The target is the NFACT RNA binding domain-containing protein from Lactiplantibacillus plantarum.

Target sequence: HPPFYPASNPPPPATPRRFYTHDHVLVEVGKNSRQNDHLTLTARKDYYWMHAGGEIPGSHVVIHSNHPSEQTLQEAAVLTAYYSKGRQMNRVPVDVLTVGQMRKPKGAKAGLVTFSGPARTITVVPDATLAAELRDQEDIHHDAD

Starting minibinder sequence: MSKAAREFLRRLREAKSGEEFLELMDKLEKARKKYGLKRVSYSTIEDVAEFIEENGIEEEELV

Co-folded model of the target and the binder:
């Protein structure tokens, strides 16, 4: 990318948020509609994918494993719920699929995907403390929140 | 943006609680099913408005 010549300290390029589960699986969480599209459409098809259910808007979440443990699934689901419009709710349904089930409808704007085939739903409680605990430390200064 | 999409987006932005927000999204779910539309994953509430507009969902289906 172009060289940087500012009088100020510009933000680094936007990238998905990065988390590691307690059993060391990378989980990426998109920050906006364009990142969500890129993350979903470029990830390995056998990786797991999550999004808030119940039609709740939220980030796309990719789990970098084709056989995540139940612990990884639970933790990723909590992250998915936390990075959704359901963040303040006591219980958030989270849809669990593989990346290969995801489809981009023809002509759809960034961030709009659908899926084919069966989906699993895990209901979890959003948890800011867990999100902070699992956050990749090298990623934190990239998050302008 | 269609009037249906714009008004629904306003209602989502003005929702005072998670319960009110979910009631709105339940209305959208029912409308989506009535129109035979597949479920989509929304990144933002603006994406919800886009879905309503792109698919011609009428105001009366969202009340």
């Amino acid at each position: 990318h172009p060289p940087f010549y500012p009088a100020s300290n510009p933000p680094p390029p936007a990238t998905p948020r990065r988390f590691y589960t307690h059993d060391h699986v990378l989980v990426e969480v998109g920050k906006n509609s364009r990142q969500n599209d890129h993350l979903t459409l470029t990830a390995r098809k056998d990786y797991y994918w999550m999004h808030a259910g119940g039609e709740i808007p939220g980030s796309h979440v990719v789990i970098h494993s084709n056989h995540p443990s139940e612990q990884t699934l639970q933790e990723a689901a909590v992250l998915t719920a936390y990075y959704s419009k359901g963040r303040q709710m006591n219980r958030v349904p989270v849809d669990v699929l593989t990346v290969g089930q995801m489809r981009k409808p023809k002509g759809a704007k960034a961030g709009l995907v659908t899926f084919s085939g069966p989906a699993r739903t895990i209901t979890v409680v959003p948890d800011a403390t867990l999100a902070a605990e699992l956050r990749d430390q090298e990623d934190i200064h990239h998050d302008a929140d | 943006m269609s009037k249906a999409a714009r008004e629904f987006l306003r209602r989502l932005r003005e929702a005072k609680s998670g319960e009110e927000f979910l009631e709105l999204m339940d209305k959208l779910e029912k409308a989506r099913k009535k129109y035979g539309l597949k479920r989509v994953s929304y990144s933002t509430i603006e994406d919800v408005a886009e879905f309503i507009e792109e698919n011609g969902i009428e105001e009366e289906e969202l009340v």

Every structure and every effect on binding described here comes from computation, and none has been measured.

## Glu29 and Arg39

What does changing the binder's Glu29 to Ala and Arg39 to Glu do to the interaction? Little: predicted binding holds, and the starting design stays. Ala29 removes a negative charge beside the target's Glu55, but Glu39 brings one back and replaces a salt bridge to target Asp95 with another like-charge pairing. It also packs against target Phe115, so gains and losses may cancel.

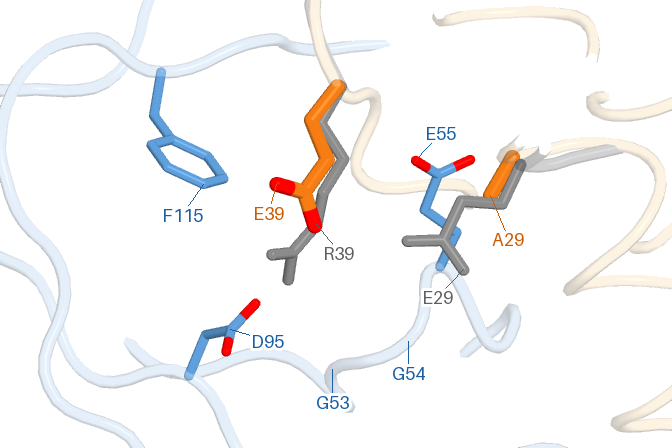
Arg39 to Glu and Glu29 to Ala near target Glu55, Asp95 and Phe115, with old side chains gray, new ones orange and target residues blue. These views use one predicted model apiece and draw its polar contacts as dashes; the discussion ignores those that don't recur across predictions.

## Glu29 and Glu50

Where does a variant with Glu29 to Tyr and Glu50 to Asp land? It is predicted on par with the start and is not kept. Tyr29 rests against target Glu55 without the like charge, and Asp50 gains a salt bridge to target Lys109. However, binder Arg39 loses its backbone hydrogen bond to target Thr114.

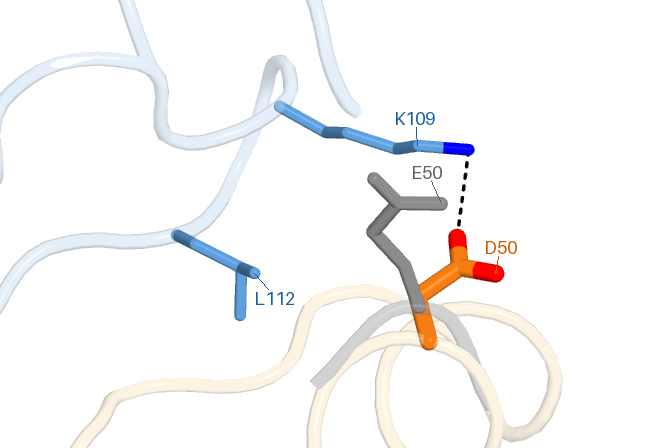
Glu50 to Asp beside target Lys109 and Leu112.

## Tyr42

Does Tyr42 to Val enhance affinity? No, predicted affinity falls. In the binder's loop, Tyr42 lies against target Glu55, Pro57 and Leu112, while its backbone bonds to His51 and Gly58. The variant cannot be placed reliably, but a short, branched valine may be unable to cover that surface.

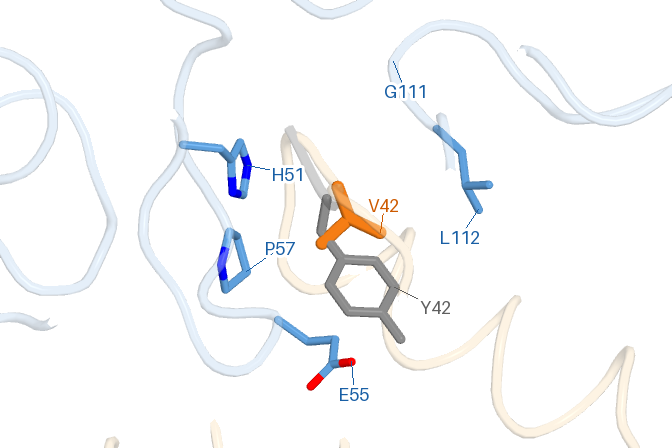
Tyr42 to Val among target His51, Glu55, Pro57 and Leu112.

## Thr44 and Asp47

How do Thr44 to Ile and Asp47 to Ser affect the interaction? They are predicted to loosen it. Thr44 only grazes target Ser33 and Pro57, while Asp47, in the binder's third helix, leans on target Leu112. The new binding geometry is uncertain, and neither mutation can be singled out.

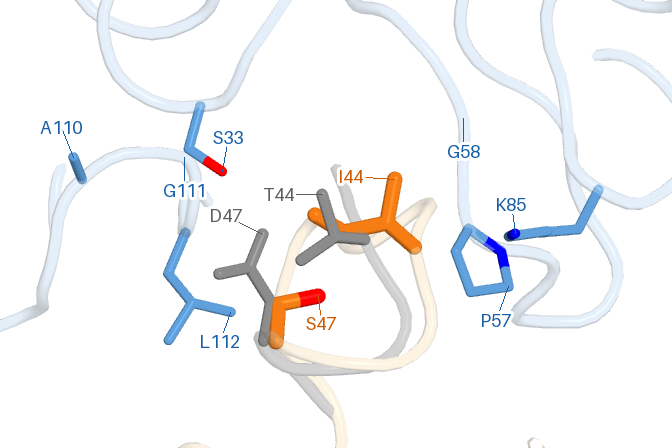
Asp47 to Ser and Thr44 to Ile, laid onto the earlier pose near target Ser33, Pro57 and Leu112.

## Tyr42 and Ser43

Where do Tyr42 to Phe and Ser43 to Gln put the binder relative to the start? Far above it in predicted binding, making this the best design so far. Phe42 keeps both backbone hydrogen bonds and its packing with target Glu55 and Pro57, but leaves Leu112. Gln43 still bonds to target Asn36, now packs against Gly111, and trades a bond to that residue's backbone for one to Ala110's.

Nearby, binder Lys38 meets target Thr114, binder Ser41 meets target His60, and Arg39's backbone switches its bond to target Phe115. The whole loop may sit better, though the two mutations' shares are unknown.

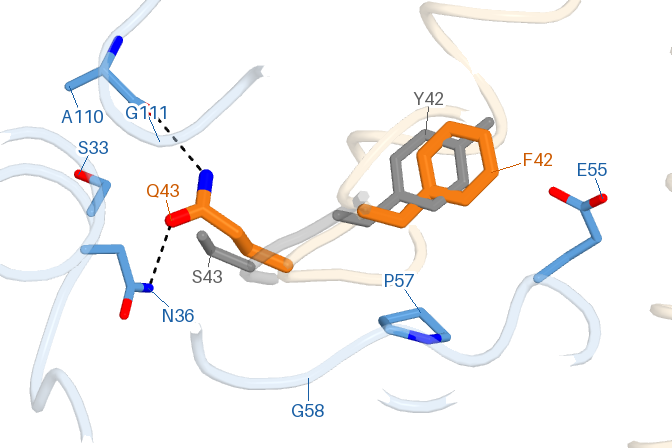
Tyr42 to Phe and Ser43 to Gln against target Asn36, Pro57, Ala110 and Gly111.

## Phe21 and Gln43

Do Phe21 to Leu and Gln43 to Ser raise affinity over the best design so far? No, computed affinity drops. Phe21, in the second helix, spans target Pro57, Lys85 and Met89, whereas leucine reaches only Lys85. The loop also loses its backbone bond to target Phe115 and its contact with His60. Either change could be responsible.

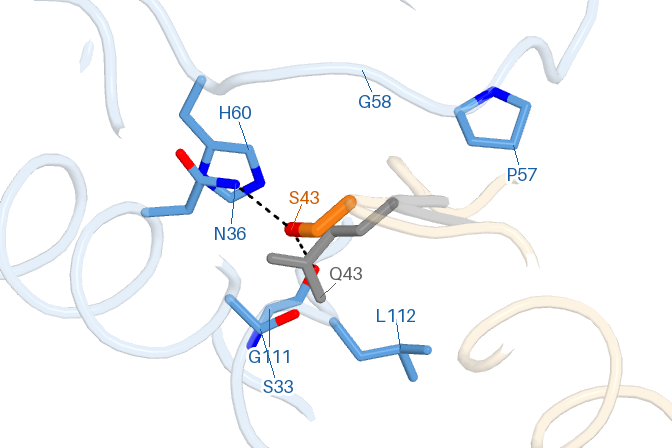
Gln43 to Ser near target Ser33, Asn36, Gly58 and Gly111.

## Phe42 and Glu50

What happens to the interaction with Phe42 to Met and Glu50 to Asp? It holds in the prediction, and neither mutation is adopted. Met42 leaves target Glu55 but preserves the Pro57 contact and both backbone bonds, suggesting that a long, flexible hydrophobic chain can replace the ring. Asp50 maintains the salt bridge to target Lys109.

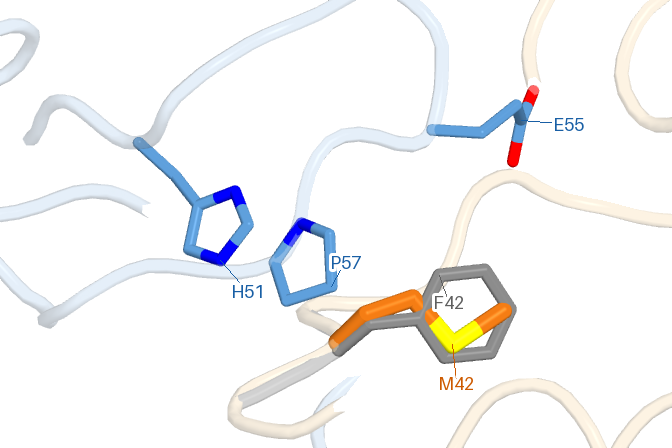
Phe42 to Met beside target His51, Glu55 and Pro57.

## Gln43 and Ile45

How does a variant with Gln43 to Pro and Ile45 to Val compare with the best design so far? It is predicted to fall far below, with no dependable bound structure. Ile45 only brushes target Pro57, while Gln43 bonds to target Asn36 and Ala110. Proline cannot donate hydrogen bonds and may distort the loop, although its effect is not isolated.

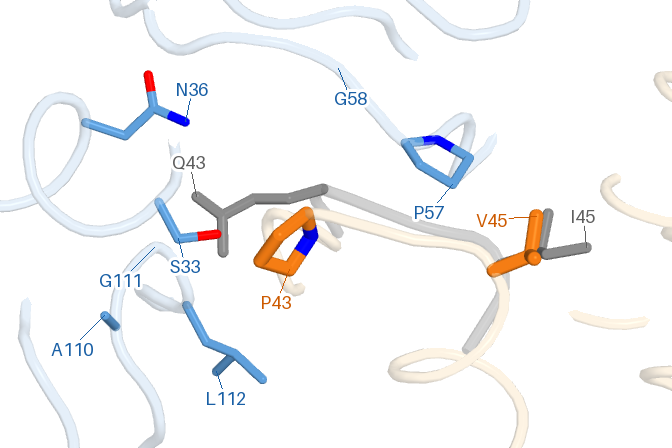
Gln43 to Pro and Ile45 to Val near target Asn36, Pro57 and Ala110.

## Asp26

Does Asp26 to Lys improve affinity? Yes, predicted affinity rises, and Lys26 joins Phe42 and Gln43 in the best design so far. Neither side chain at this second-helix position touches the target consistently, so contacts do not explain the gain. A longer-range effect of reversing the charge is one possibility.

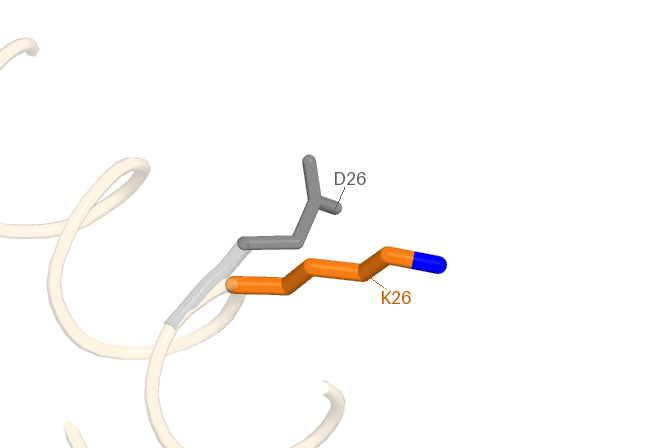
Asp26 to Lys, with no target residue close enough to draw.

## Leu28 and Glu29

What do Leu28 to Tyr and Glu29 to Ile do to binding? They weaken it greatly in the prediction. Tyr28, like leucine, scarcely reaches target Glu55, and Ile29 packs there without the like charge. Elsewhere, binder Lys38 leaves target Thr114 and Ser41 loses packing with target Trp49 and His60, hinting that these helix mutations unsettle the loop.

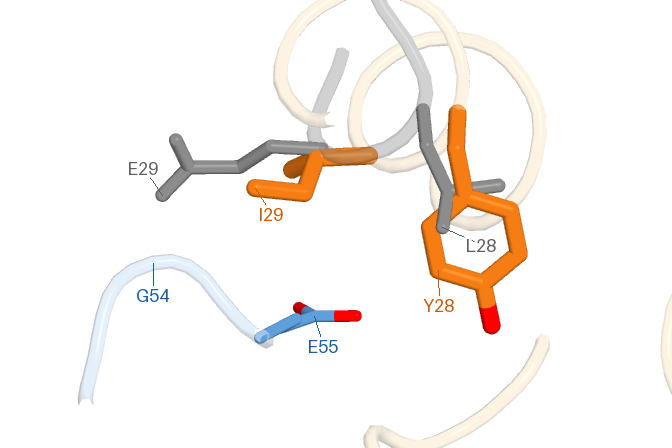
Glu29 to Ile and Leu28 to Tyr beside target Gly54 and Glu55.

## Leu28 and Ala49

Where does Leu28 to Tyr land when paired with Ala49 to Gly? Below the best design so far in computed binding. Tyr28 now presses on target Glu55, but binder Phe42 loses that contact and Lys38 leaves target Thr114. Position 49 has no lasting target contact either way, though glycine could destabilize its helix.

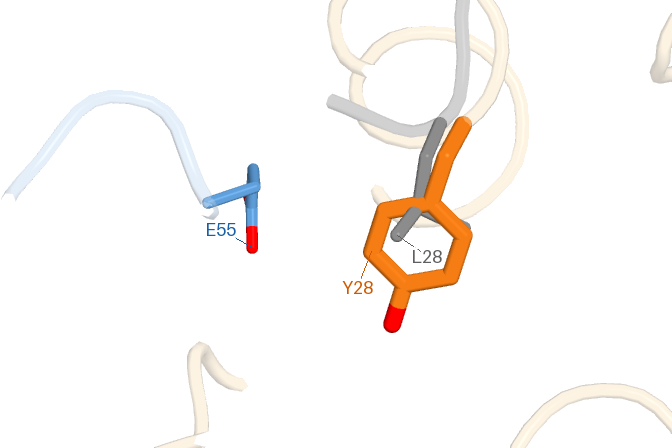
Leu28 to Tyr next to target Glu55.

## Glu29

Does Glu29 to Ile alone enhance affinity? No, modelled affinity is diminished. Isoleucine removes the like charge and packs against target Gly54 and Glu55, yet binder Ser41 again loses target Trp49. Since alanine and tyrosine are tolerated here in paired mutations, the cost may come from isoleucine's branching close to the helix backbone.

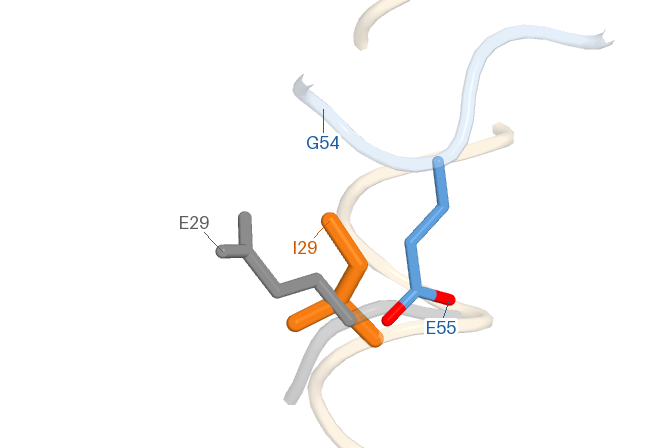
Glu29 to Ile against target Gly54 and Glu55.

## Arg39 and Gln43

How does the interaction respond to Arg39 to Asn and Gln43 to Leu? It is predicted to tighten, and both mutations carry forward. Asn39 gives up the salt bridge to target Asp95 but bonds to the backbones of Phe115 and Gly117. Leu43 sheds glutamine's hydrogen bonds and nestles against target Ser33, Asn36 and Gly111. Binder Met25 and Leu28 also gain packing, with target Pro57 and Glu55 respectively.

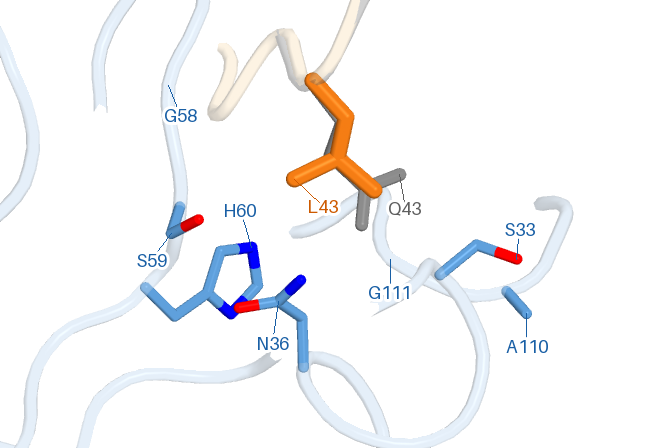
Gln43 to Leu among target Ser33, Asn36 and Gly111.

## Asn39 and Phe42

Where does a variant with Asn39 to Glu and Phe42 to Tyr stand? Far below the best design so far in predicted binding, and its placement is uncertain. Losing asparagine's bonds to target Phe115 and Gly117 may matter, as may tyrosine's added hydroxyl. Charge alone is a doubtful explanation, since the earlier Glu39 variant matches its Arg39 parent.

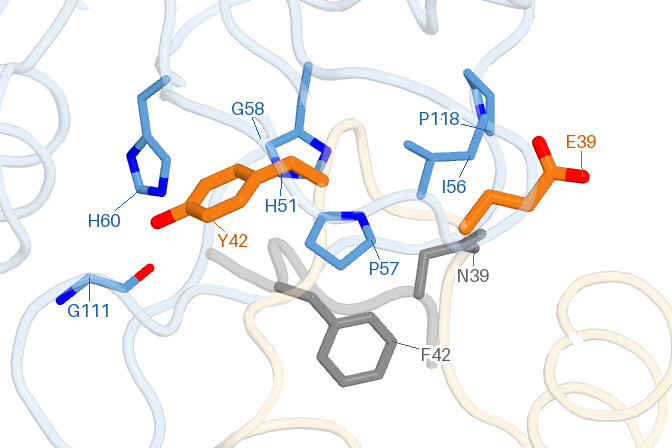
Phe42 to Tyr and Asn39 to Glu, laid onto the earlier pose near target His51, Pro57 and Pro118.

## Asn39

Does returning Asn39 to Arg increase affinity? No, predicted affinity declines. The salt bridge to target Asp95 returns, but the bonds to the Phe115 and Gly117 backbones disappear, along with the added packing of binder Met25 and Leu28. This isolates a benefit from asparagine, whose short amide seems to suit the target's strand better than a long, charged chain.

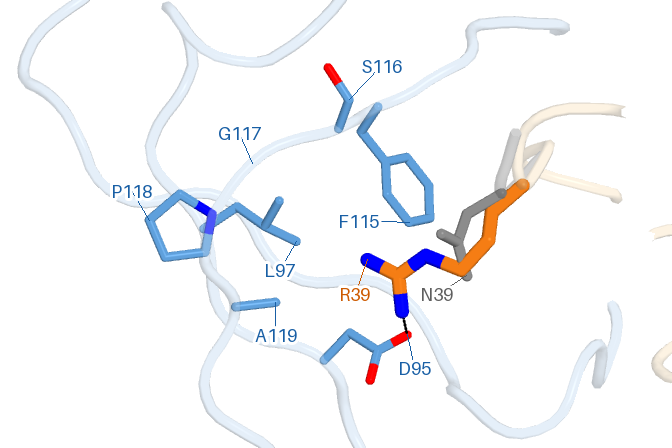
Asn39 to Arg near target Asp95, Phe115 and Gly117.

## Leu28 and Val40

What effect do Leu28 to Arg and Val40 to Asn have on the interaction? They are predicted to loosen it sharply. Leu28 lies against target Glu55, and Val40 against target Leu112. Polar replacements may spoil that packing, but without a trustworthy bound structure the cause remains open.

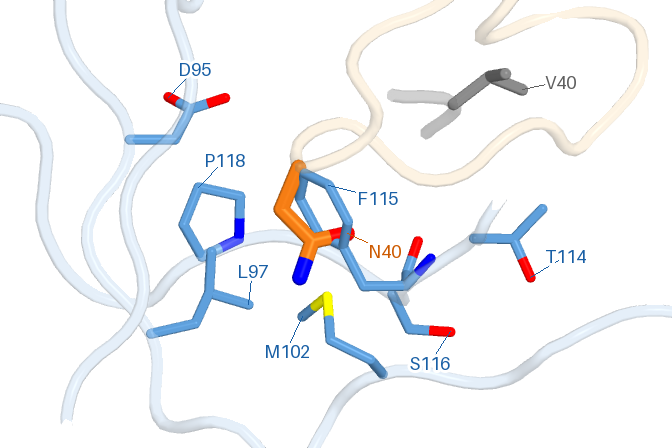
Val40 to Asn, laid onto the earlier pose near target Thr114 and Phe115.

## Phe21 and Asn39

Where do Phe21 to Leu and Asn39 to Gly leave the binder? Far below the best design so far in modelled binding. Leu21 meets target Lys85 instead of Pro57 and Met89, while Gly39 loses both hydrogen bonds and merely skims the target. The large drop may reflect weakening the helix and loop contacts together.

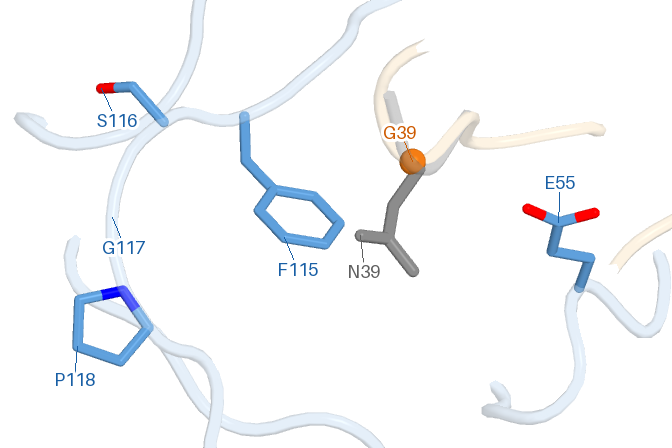
Asn39 to Gly near target Phe115, Ser116 and Gly117.

## What the predictions favor

The best design overall carries Asp26 to Lys, Arg39 to Asn, Tyr42 to Phe and Ser43 to Leu. It is predicted to bind far better than the start, with a confidently modelled interface.

Final sequence: MSKAAREFLRRLREAKSGEEFLELMKKLEKARKKYGLKNVSFLTIEDVAEFIEENGIEEEELV

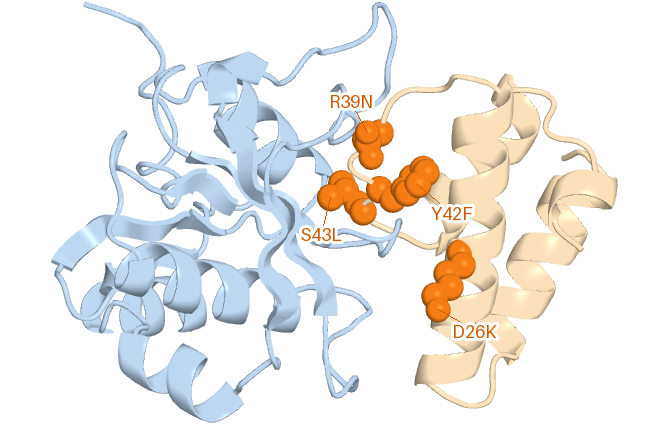
The whole final complex, with the target pale blue, the binder pale orange and side chains that differ from the start as orange spheres.

The predictions favor a binder loop whose backbone, at positions 39, 41 and 42, bonds to target Phe115, Val113, His51 and Gly58. They prefer asparagine at 39, and phenylalanine at 42 against target Pro57, with methionine apparently tolerated. Leucine or glutamine at 43 accompanies the gains. The best design also retains Val40 against target Leu112 and Ser41 against target Trp49 and His60.

In the binder's second helix, they favor keeping Phe21, Leu22 and Met25 over the target's hydrophobic Ile56, Pro57 and Met89, with leucine at 28 and lysine at 26. Salt bridges link binder Arg32 to target Glu55, and binder Asp47 and Glu50 to target Lys109.

They disfavor valine at 42 and isoleucine at 29. Paired mutations also cast doubt on a smaller residue at 21, tyrosine or arginine at 28, glycine or glutamate in place of Asn39, asparagine at 40 and proline at 43. Above all, they argue against gaining a salt bridge or removing a like charge at the expense of the loop's fit.